An antibody Fv against a Cellvibrionales addiction module protein

A glutamate on a helix, just beyond a cluster of aspartates, marked the acidic center of the site studied here. The target was an addiction module protein from Cellvibrionales, possibly a single domain of it, and the binder was an antibody Fv. All structures and outcomes were computed, and none of the estimated effects on binding has been tested experimentally.

Target sequence: MELSLIQIALLIELTDKEIKQLKQVIDNPSSADDEVDDCGELSTQYIALESALAALYKSKWSKDCGQPSYEELAKKYTR

Starting design: VH: DVQLQESGPSLVKPSQTLSLTCSVTGDSVNKRFRSWIRKFPGNRLEYMGYVSSDGDTYYNPSLKSRISITRDTSKNQYYLDLNSVTTEDTATYYCANGGMFYWGQGTLVTVSA VL: DIVLTQSPATLSVTPGNSVSLSCRASQSVRSYLHWYQQKSHESPRLLIKYASQLSSGIPSRFSGSGSGTDFTLSINSVETEDFGMYFCQQHYNAFPTFGGGTKLEIK

Folding the sequences together gives this model.
Amino acid sequence: MELSLIQIALLIELTDKEIKQLKQVIDNPSSADDEVDDCGELSTQYIALESALAALYKSKWSKDCGQPSYEELAKKYTR
Amino acid sequence: DVQLQESGPSLVKPSQTLSLTCSVTGDSVNKRFRSWIRKFPGNRLEYMGYVSSDGDTYYNPSLKSRISITRDTSKNQYYLDLNSVTTEDTATYYCANGGMFYWGQGTLVTVSA
Amino acid sequence: DIVLTQSPATLSVTPGNSVSLSCRASQSVRSYLHWYQQKSHESPRLLIKYASQLSSGIPSRFSGSGSGTDFTLSINSVETEDFGMYFCQQHYNAFPTFGGGTKLEIK
């Protein structure tokens, strides 16, 4: 079974959302040190996953496939 | 109050296996990623690898054929095995948690004939 | 591997003066960069986590800034206990790396 470009894009979106939520805990001055450490460790794993998904998306993408390039897709996650 | 403490031999002969233990107190060994780091003479630090909370391992590619990191949840310990050591493996070895916010005291291991 | 390049290799300073230490990453690590102090025969001591967050128990004369590839550790009004080695470390992806260190010494 193989993931489609649309499915990979959804996974990238979910991964980015989770990284942002974890970052909010990391950046909150009220967060306990243990909580920051836990969220930081998990966010590192999601960042690694995001990189793998990006590579997979690029490998399956072609100019005429009807889906945005990874660079176009990624613009909405950098904010 | 989390504490990490290294133990093992301070002298190992070339070609042997360097085996170290990290004892964890104040935390379950499988709660976090558990890492090994070493500091060479001359103050260079090298990340060696980790065992994850799920038991998966990841190793520095320069060490991958020689390194093994394992754990024993019943003893609340995790371990480093480094095979086929040479004098270039002389270093202070540290255990640390995955975020590396907590480090052990370090143990100097000298590799010499 | 993400390479961290620290500069200068050695920084001489008179106590009371302020200094800045540089760490540059070969690719973006966003804010996943930490700073450690290590004195002779001691374990590394965490100073700054996630680029700019002061670690518990660390004096406020230490501060960190930067994101992406360029990071700075600042020590305002250096004290004699501050001399020693300083390392940056990234934990952006699953495989952390360390900079080569900056030695802070008395001028």
């Amino acid at each position: 079974m193989e993931l489609s470009l649309i499915q990979i894009a959804l996974l990238i979106e979910l991964t980015d959302k989770e990284i942002k939520q974890l970052k909010q805990v990391i950046d909150n001055p009220s967060s306990a040190d243990d909580e920051v450490d836990d969220c930081g460790e998990l966010s590192t794993q999601y960042i690694a996953l995001e990189s793998a998904l990006a590579a997979l998306y690029k490998s399956k993408w072609s100019k005429d496939c009807g889906q945005p390039s990874y660079e176009e897709l990624a613009k909405k996650y950098t904010r | 109050d989390v504490q990490l403490q290294e133990s093992g031999p301070s002298l190992v002969k070339p070609s042997q296996t360097l085996s170290l233990t990290c004892s964890v107190t104040g935390d379950s060994v499988n709660k976090r990623f558990r890492s090994w780091i070493r500091k060479f003479p001359g103050n260079r630090l090298e990340y060696m690898g980790y065992v994850s909370s799920d038991g998966d391992t990841y190793y520095n590619p320069s060490l991958k054929s020689r390194i093994s990191i394992t754990r024993d949840t019943s003893k609340n310990q995790y371990y480093l095995d480094l095979n086929s050591v040479t004098t270039e493996d002389t270093a202070t070895y540290y255990c640390a948690n995955g975020g590396m916010f907590y480090w052990g005291q370090g143990t100097l291991v000298t590799v010499s004939a | 591997d993400i390479v961290l390049t620290q500069s200068p290799a050695t920084l001489s300073v008179t106590p009371g003066n302020s200094v800045s230490l540089s760490c540059r990453a070969s690719q973006s690590v966003r804010s996943y960069l930490h700073w450690y102090q290590q004195k002779s025969h001691e374990s590394p001591r965490l100073l700054i986590k996630y680029a700019s967050q002061l670690s518990s128990g660390i004096p406020s004369r230490f501060s960190g800034s930067g994101s992406g590839t360029d990071f700075t550790l600042s020590i305002n009004s250096v004290e004699t206990e501050d001399f020693g080695m300083y390392f940056c470390q990234q934990h952006y992806n699953a495989f952390p790396t360390f900079g080569g260190g900056t030695k802070l010494e008395i001028k």

Binder residues are labeled VH or VL and numbered sequentially along each chain; unlabeled residues belong to the target. In the starting model, VH Phe33 lay against that glutamate, Glu41, while VH Arg32 paired with Asp34 and Asp38. VL tyrosines covered Ile26 and Ile47. Each design was built on and compared with the best so far, called the reference.

The first design, VL p.Arg30Glu, was predicted to strengthen binding. The arginine in CDR-L1 had formed a salt bridge with Glu50, whereas the glutamate paired with Arg79 at the target's C-terminus. Either charge could therefore find a partner, and the new pairing may have been better placed. This design became the reference.

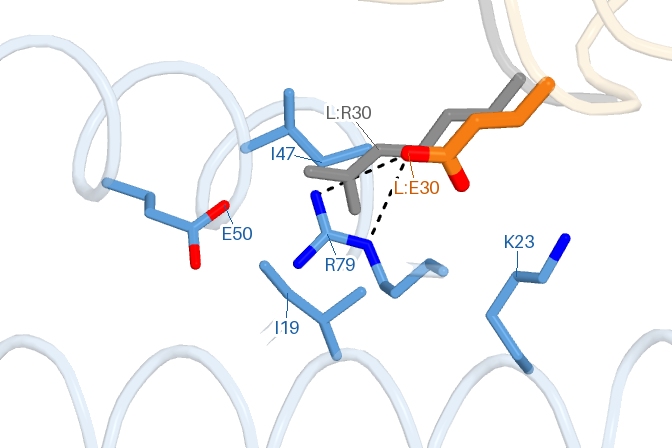
VL p.Arg30Glu near Lys23, Glu50 and Arg79, with the old side chain gray, the new one orange and target residues blue. These views use one predicted model apiece and draw its polar contacts as dashes; the text counts only contacts that most of the models share.

With VH p.Phe33His/VL p.Ser56Val, the ranking was essentially unchanged. VH Phe33, in CDR-H1, had packed against Glu41 and Gln45 and made a backbone hydrogen bond to Glu41. Histidine replaced these with a hydrogen bond to Gln45, perhaps an even exchange. VL position 56 only grazed Asp33 with either side chain. Neither substitution was kept.

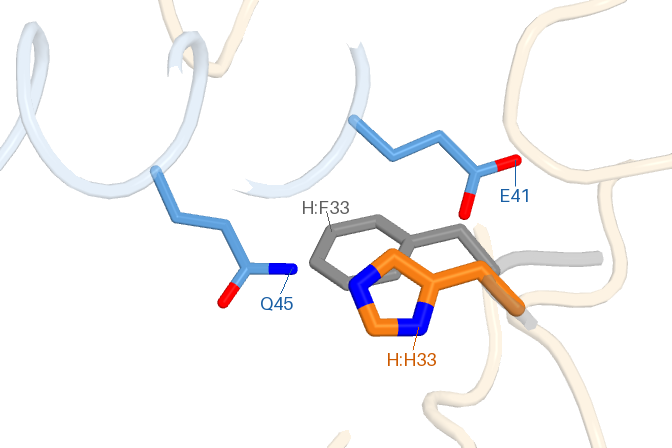
VH p.Phe33His beside Glu41 and Gln45.

The calculation strongly disfavored VH p.Arg32Gly/VL p.Tyr50Leu. In the reference, VH Arg32 formed salt bridges with Asp38 and Glu41, and VL Tyr50 of CDR-L2 rested on Ile26, Val36 and Gly40. The altered Fv could not be placed reliably on the target. Losing the charge, the ring or both could have been responsible.

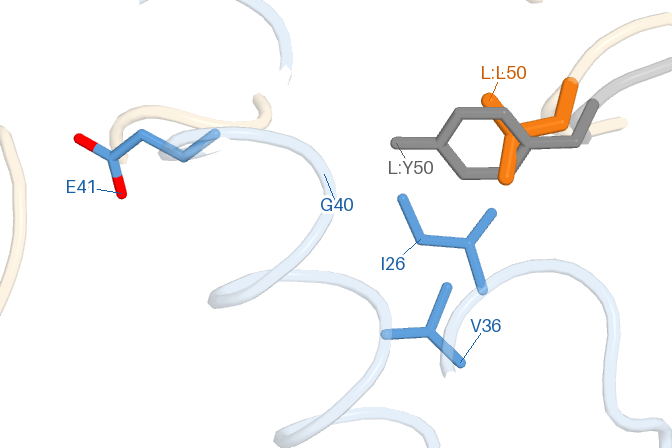
VL p.Tyr50Leu with Ile26, Val36, Gly40 and Glu41.

VH p.Tyr102Gln/VL p.Tyr50Met ranked lower. Methionine retained the contact with Ile26 but not those with Val36 and Gly40, and VH position 102 lost its marginal contact with Asp37. Nearby, VH Arg32 exchanged Glu41 for Asp37 as a partner. A flexible chain may have covered the nonpolar patch less well than a ring, although the two substitutions could not be judged separately.

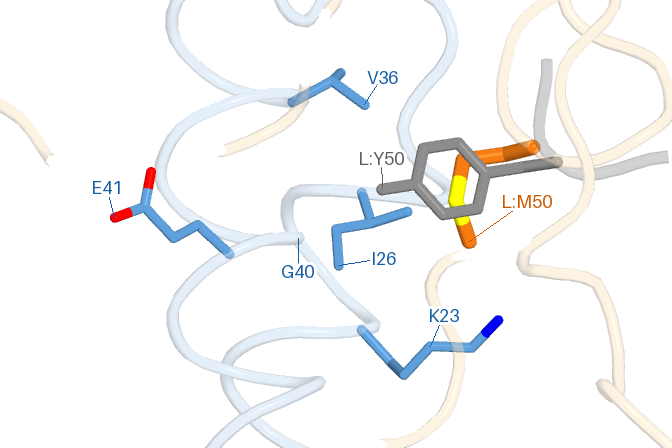
VL p.Tyr50Met among Lys23, Ile26, Val36, Gly40 and Glu41.

For VL p.Tyr92Asn, the modeled interface deteriorated sharply. The CDR-L3 tyrosine had packed against Ile47, but the smaller, polar asparagine only brushed Ile47 and Thr44. VH Arg32 also lost its salt bridge to Glu41, VH Phe33 its backbone hydrogen bond, and VL Tyr32 its packing on Ser43. This single substitution suggested that the ring helped seat both chains.

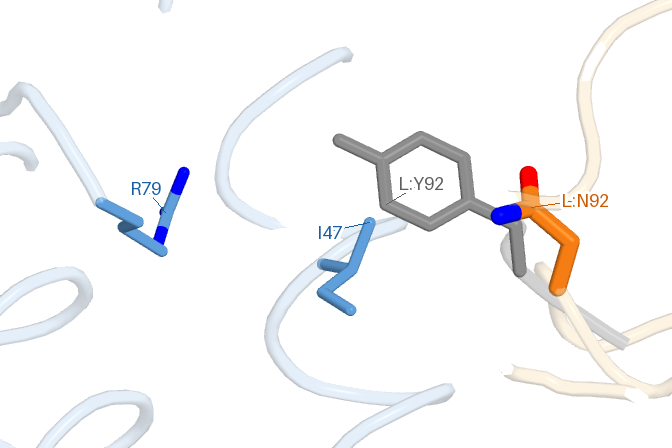
VL p.Tyr92Asn with Ile47 and Arg79.

The predicted effect of VH p.Arg32Lys/VL p.Tyr92Ala was strongly negative. Lysine preserved the salt bridge to Asp38 but not that to Glu41, which arginine's broader guanidinium group had also reached. Alanine scarcely reached Ile47, and VH Phe33 and VL Tyr32 lost the same contacts as in the preceding design. Removal of the tyrosine might thus have sufficed, leaving the cost of lysine uncertain.

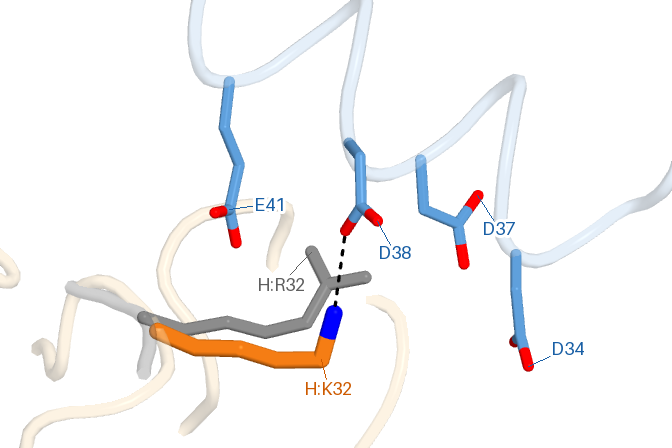
VH p.Arg32Lys facing Asp34, Asp37, Asp38 and Glu41.

VH p.Asn30Thr/VH p.Phe33Tyr ranked level with the reference. VH position 30 had no stable target contact before or after. The tyrosine kept the packing on Glu41 and Gln45 and gained a hydrogen bond to Gln45, but the backbone bond to Glu41 disappeared. So did the salt bridges from VH Arg32 to Glu41 and from VL Lys49 to Asp37. Gains and losses apparently balanced, and the reference stood.

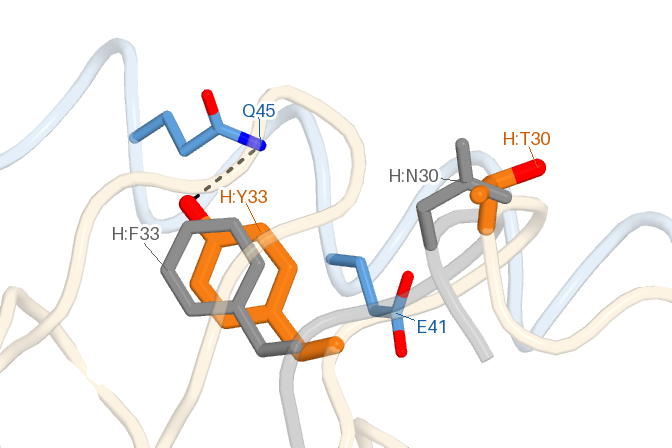
VH p.Asn30Thr/VH p.Phe33Tyr with Glu41 and Gln45.

The calculation was indifferent to VL p.Ala94Ser. This CDR-L3 alanine had been only in glancing contact with Thr44 and Ala48, and the serine hydroxyl found no lasting partner on the target. Little seemed to be at stake here, and alanine was retained.

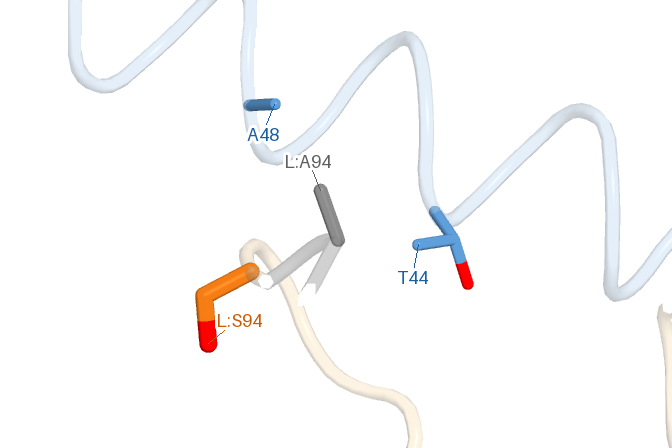
VL p.Ala94Ser near Thr44 and Ala48.

VL p.Tyr50Gly/VL p.Tyr92Ile was predicted to weaken binding greatly. Glycine gave up the packing on Ile26, Val36 and Gly40, and isoleucine made only slight contact with Ile47. CDR-H3 gained contacts with Asp34, Val36 and Asp37, but the salt bridges from VH Arg32 to Glu41 and VL Lys49 to Asp37 were lost. A branched hydrophobic side chain did not reproduce the ring's packing at VL position 92, though its share of the decline was unknown.

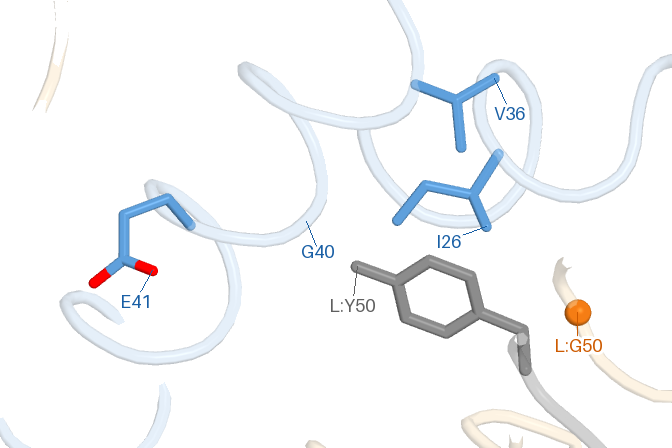
VL p.Tyr50Gly with Ile26, Val36, Gly40 and Glu41.

VL p.Ser56Leu had no appreciable predicted effect. The CDR-L2 serine had skimmed Asp33, and leucine made no consistent target contact. As with valine earlier, a nonpolar side chain probably had nothing to bury at this acidic edge. Serine stayed.

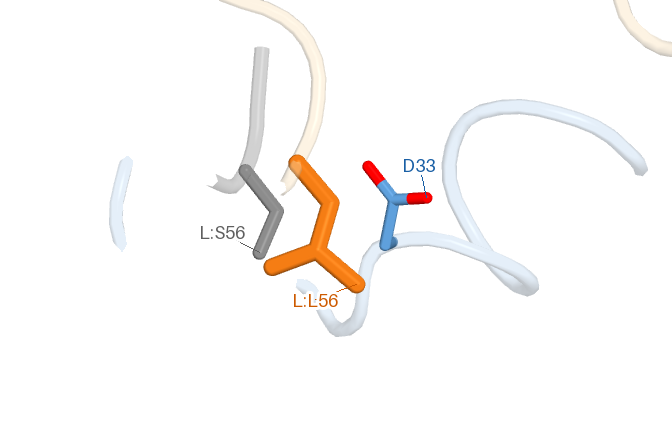
VL p.Ser56Leu near Asp33.

With VH p.Gly99Leu/VL p.Asn93Ser, the modeled interface improved. The CDR-H3 glycine had made no stable contact, whereas leucine packed against Asp37, Gly40 and Glu41. Because Gly40 has no side chain, it plausibly left room on the helix for leucine's bulk. VL Ser93 kept a light touch on Thr44 but not asparagine's equally light ones on Ile47 and Ala48.

The surrounding contacts shifted too. VH Lys31 and VH Arg32 formed salt bridges with Asp34, and the arginine also bonded to its backbone while giving up the salt bridge to Glu41. VH Phe101 left Asp37, and VL Tyr32 lost its hydrogen bond to Ser43. Leucine was the likelier contributor, but neither substitution was tested alone. Both were carried into the new reference.

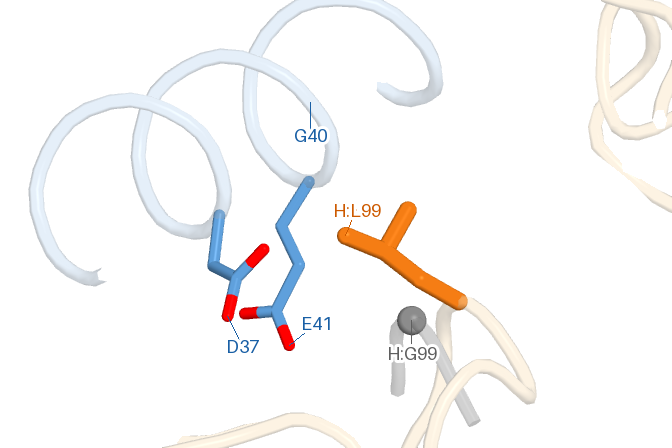
VH p.Gly99Leu against Asp37, Gly40 and Glu41.

VH p.Gly98Tyr left the ranking about where it was. In place of a CDR-H3 glycine that hardly met Glu41, tyrosine packed on Glu41 and Thr44 and hydrogen-bonded to Gln45. Hydrogen bonds also appeared from VH Tyr102 to Asp37 and VL Tyr32 to Ser43, while VH Arg32 stopped packing on Glu41. The contacts did not explain the absence of a gain, and the substitution was dropped.

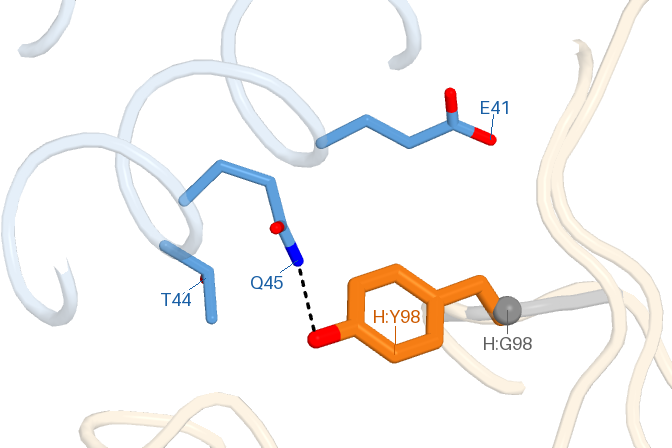
VH p.Gly98Tyr beside Glu41, Thr44 and Gln45.

On its own, VL p.Tyr50Met ranked far below the reference. Both side chains packed on Ile26, so the contact changes lay elsewhere. VH Arg32 lost its packing on Asp37 and Glu41, and VH Phe33 its backbone bond to Glu41. New links from VL Tyr32 to Ser43 and VL Lys49 to Asp33 did not compensate. The rigid ring may have helped orient the whole Fv, consistent with the decline of every design that replaced it.

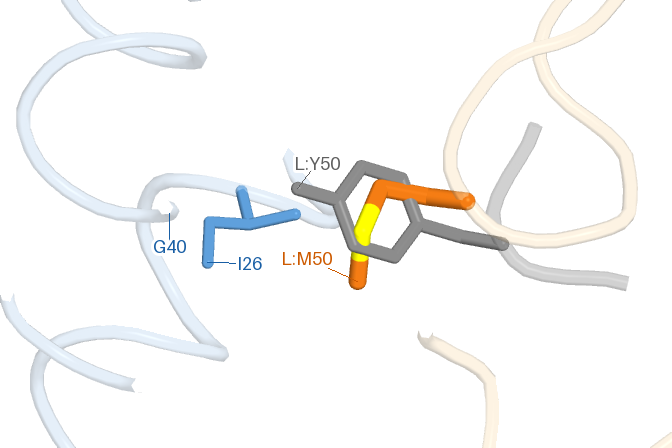
VL p.Tyr50Met with Ile26 and Gly40.

The predicted effect of VH p.Lys31His was neutral. The CDR-H1 lysine's salt bridge to Asp34 gave way to a faint contact between histidine and Asp38. That bridge was evidently dispensable, perhaps because VH Arg32 also engaged Asp34. Lysine remained in the reference.

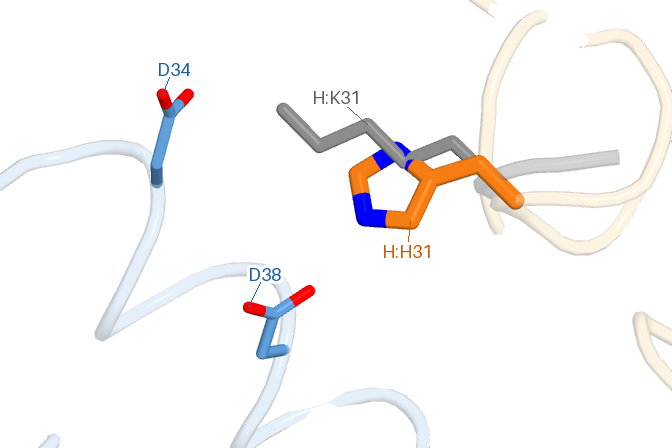
VH p.Lys31His near Asp34 and Asp38.

VH p.Leu99Lys was disfavored by the calculation. Leucine's packing on Asp37, Gly40 and Glu41 was reduced to slight contacts with Glu41 and Thr44, and lysine formed no salt bridge despite its acidic surroundings. VH Lys31 and VH Arg32 lost their bonds to Asp34, although VH Phe101 and VL Tyr32 gained contacts. Nonpolar fit appeared to matter more here than complementary charge.

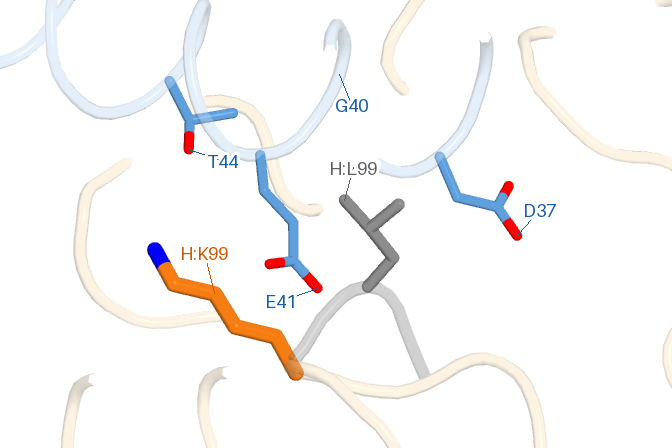
VH p.Leu99Lys with Asp37, Gly40, Glu41 and Thr44.

The best design overall was therefore VH p.Gly99Leu/VL p.Arg30Glu/VL p.Asn93Ser. It ranked far above the starting Fv, and its interface was predicted with confidence.

Final design: VH: DVQLQESGPSLVKPSQTLSLTCSVTGDSVNKRFRSWIRKFPGNRLEYMGYVSSDGDTYYNPSLKSRISITRDTSKNQYYLDLNSVTTEDTATYYCANGLMFYWGQGTLVTVSA VL: DIVLTQSPATLSVTPGNSVSLSCRASQSVESYLHWYQQKSHESPRLLIKYASQLSSGIPSRFSGSGSGTDFTLSINSVETEDFGMYFCQQHYSAFPTFGGGTKLEIK

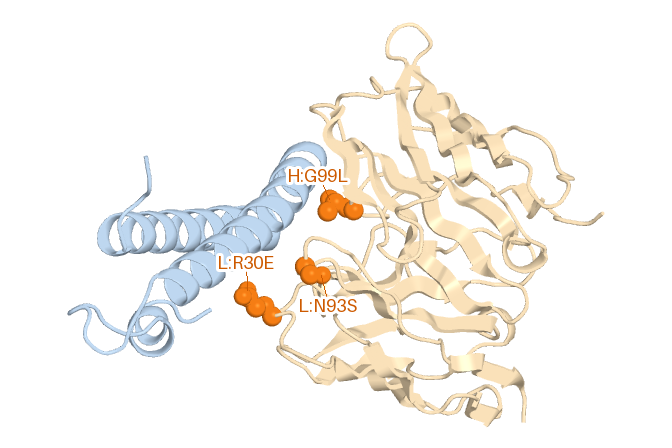
The final complex, with the target pale blue, the binder pale orange and side chains that differ from the start shown as orange spheres.

For this target, the predictions favored tyrosine at VL positions 50 and 92, covering Ile26 and Ile47, and leucine at VH position 99, over Gly40. They preferred glutamate to arginine at VL position 30, opposite Arg79. They also supported keeping VH Arg32 against the acidic helix, although it was only ever replaced alongside one of those tyrosines. Further contacts, never varied, came from VL Ser31 and VL Tyr32 at Lys23, VL Gln53 at Ile26 and Asp27, and the backbone of VL His91 at Thr44.

The models tolerated other aromatic rings at VH position 33, and showed no gain from the substitutions tried at VH positions 30, 31 and 98 or VL positions 56 and 94. They argued against replacing either of the two key tyrosines with smaller or nonaromatic side chains, and against placing lysine at VH position 99 simply because the neighboring surface is acidic.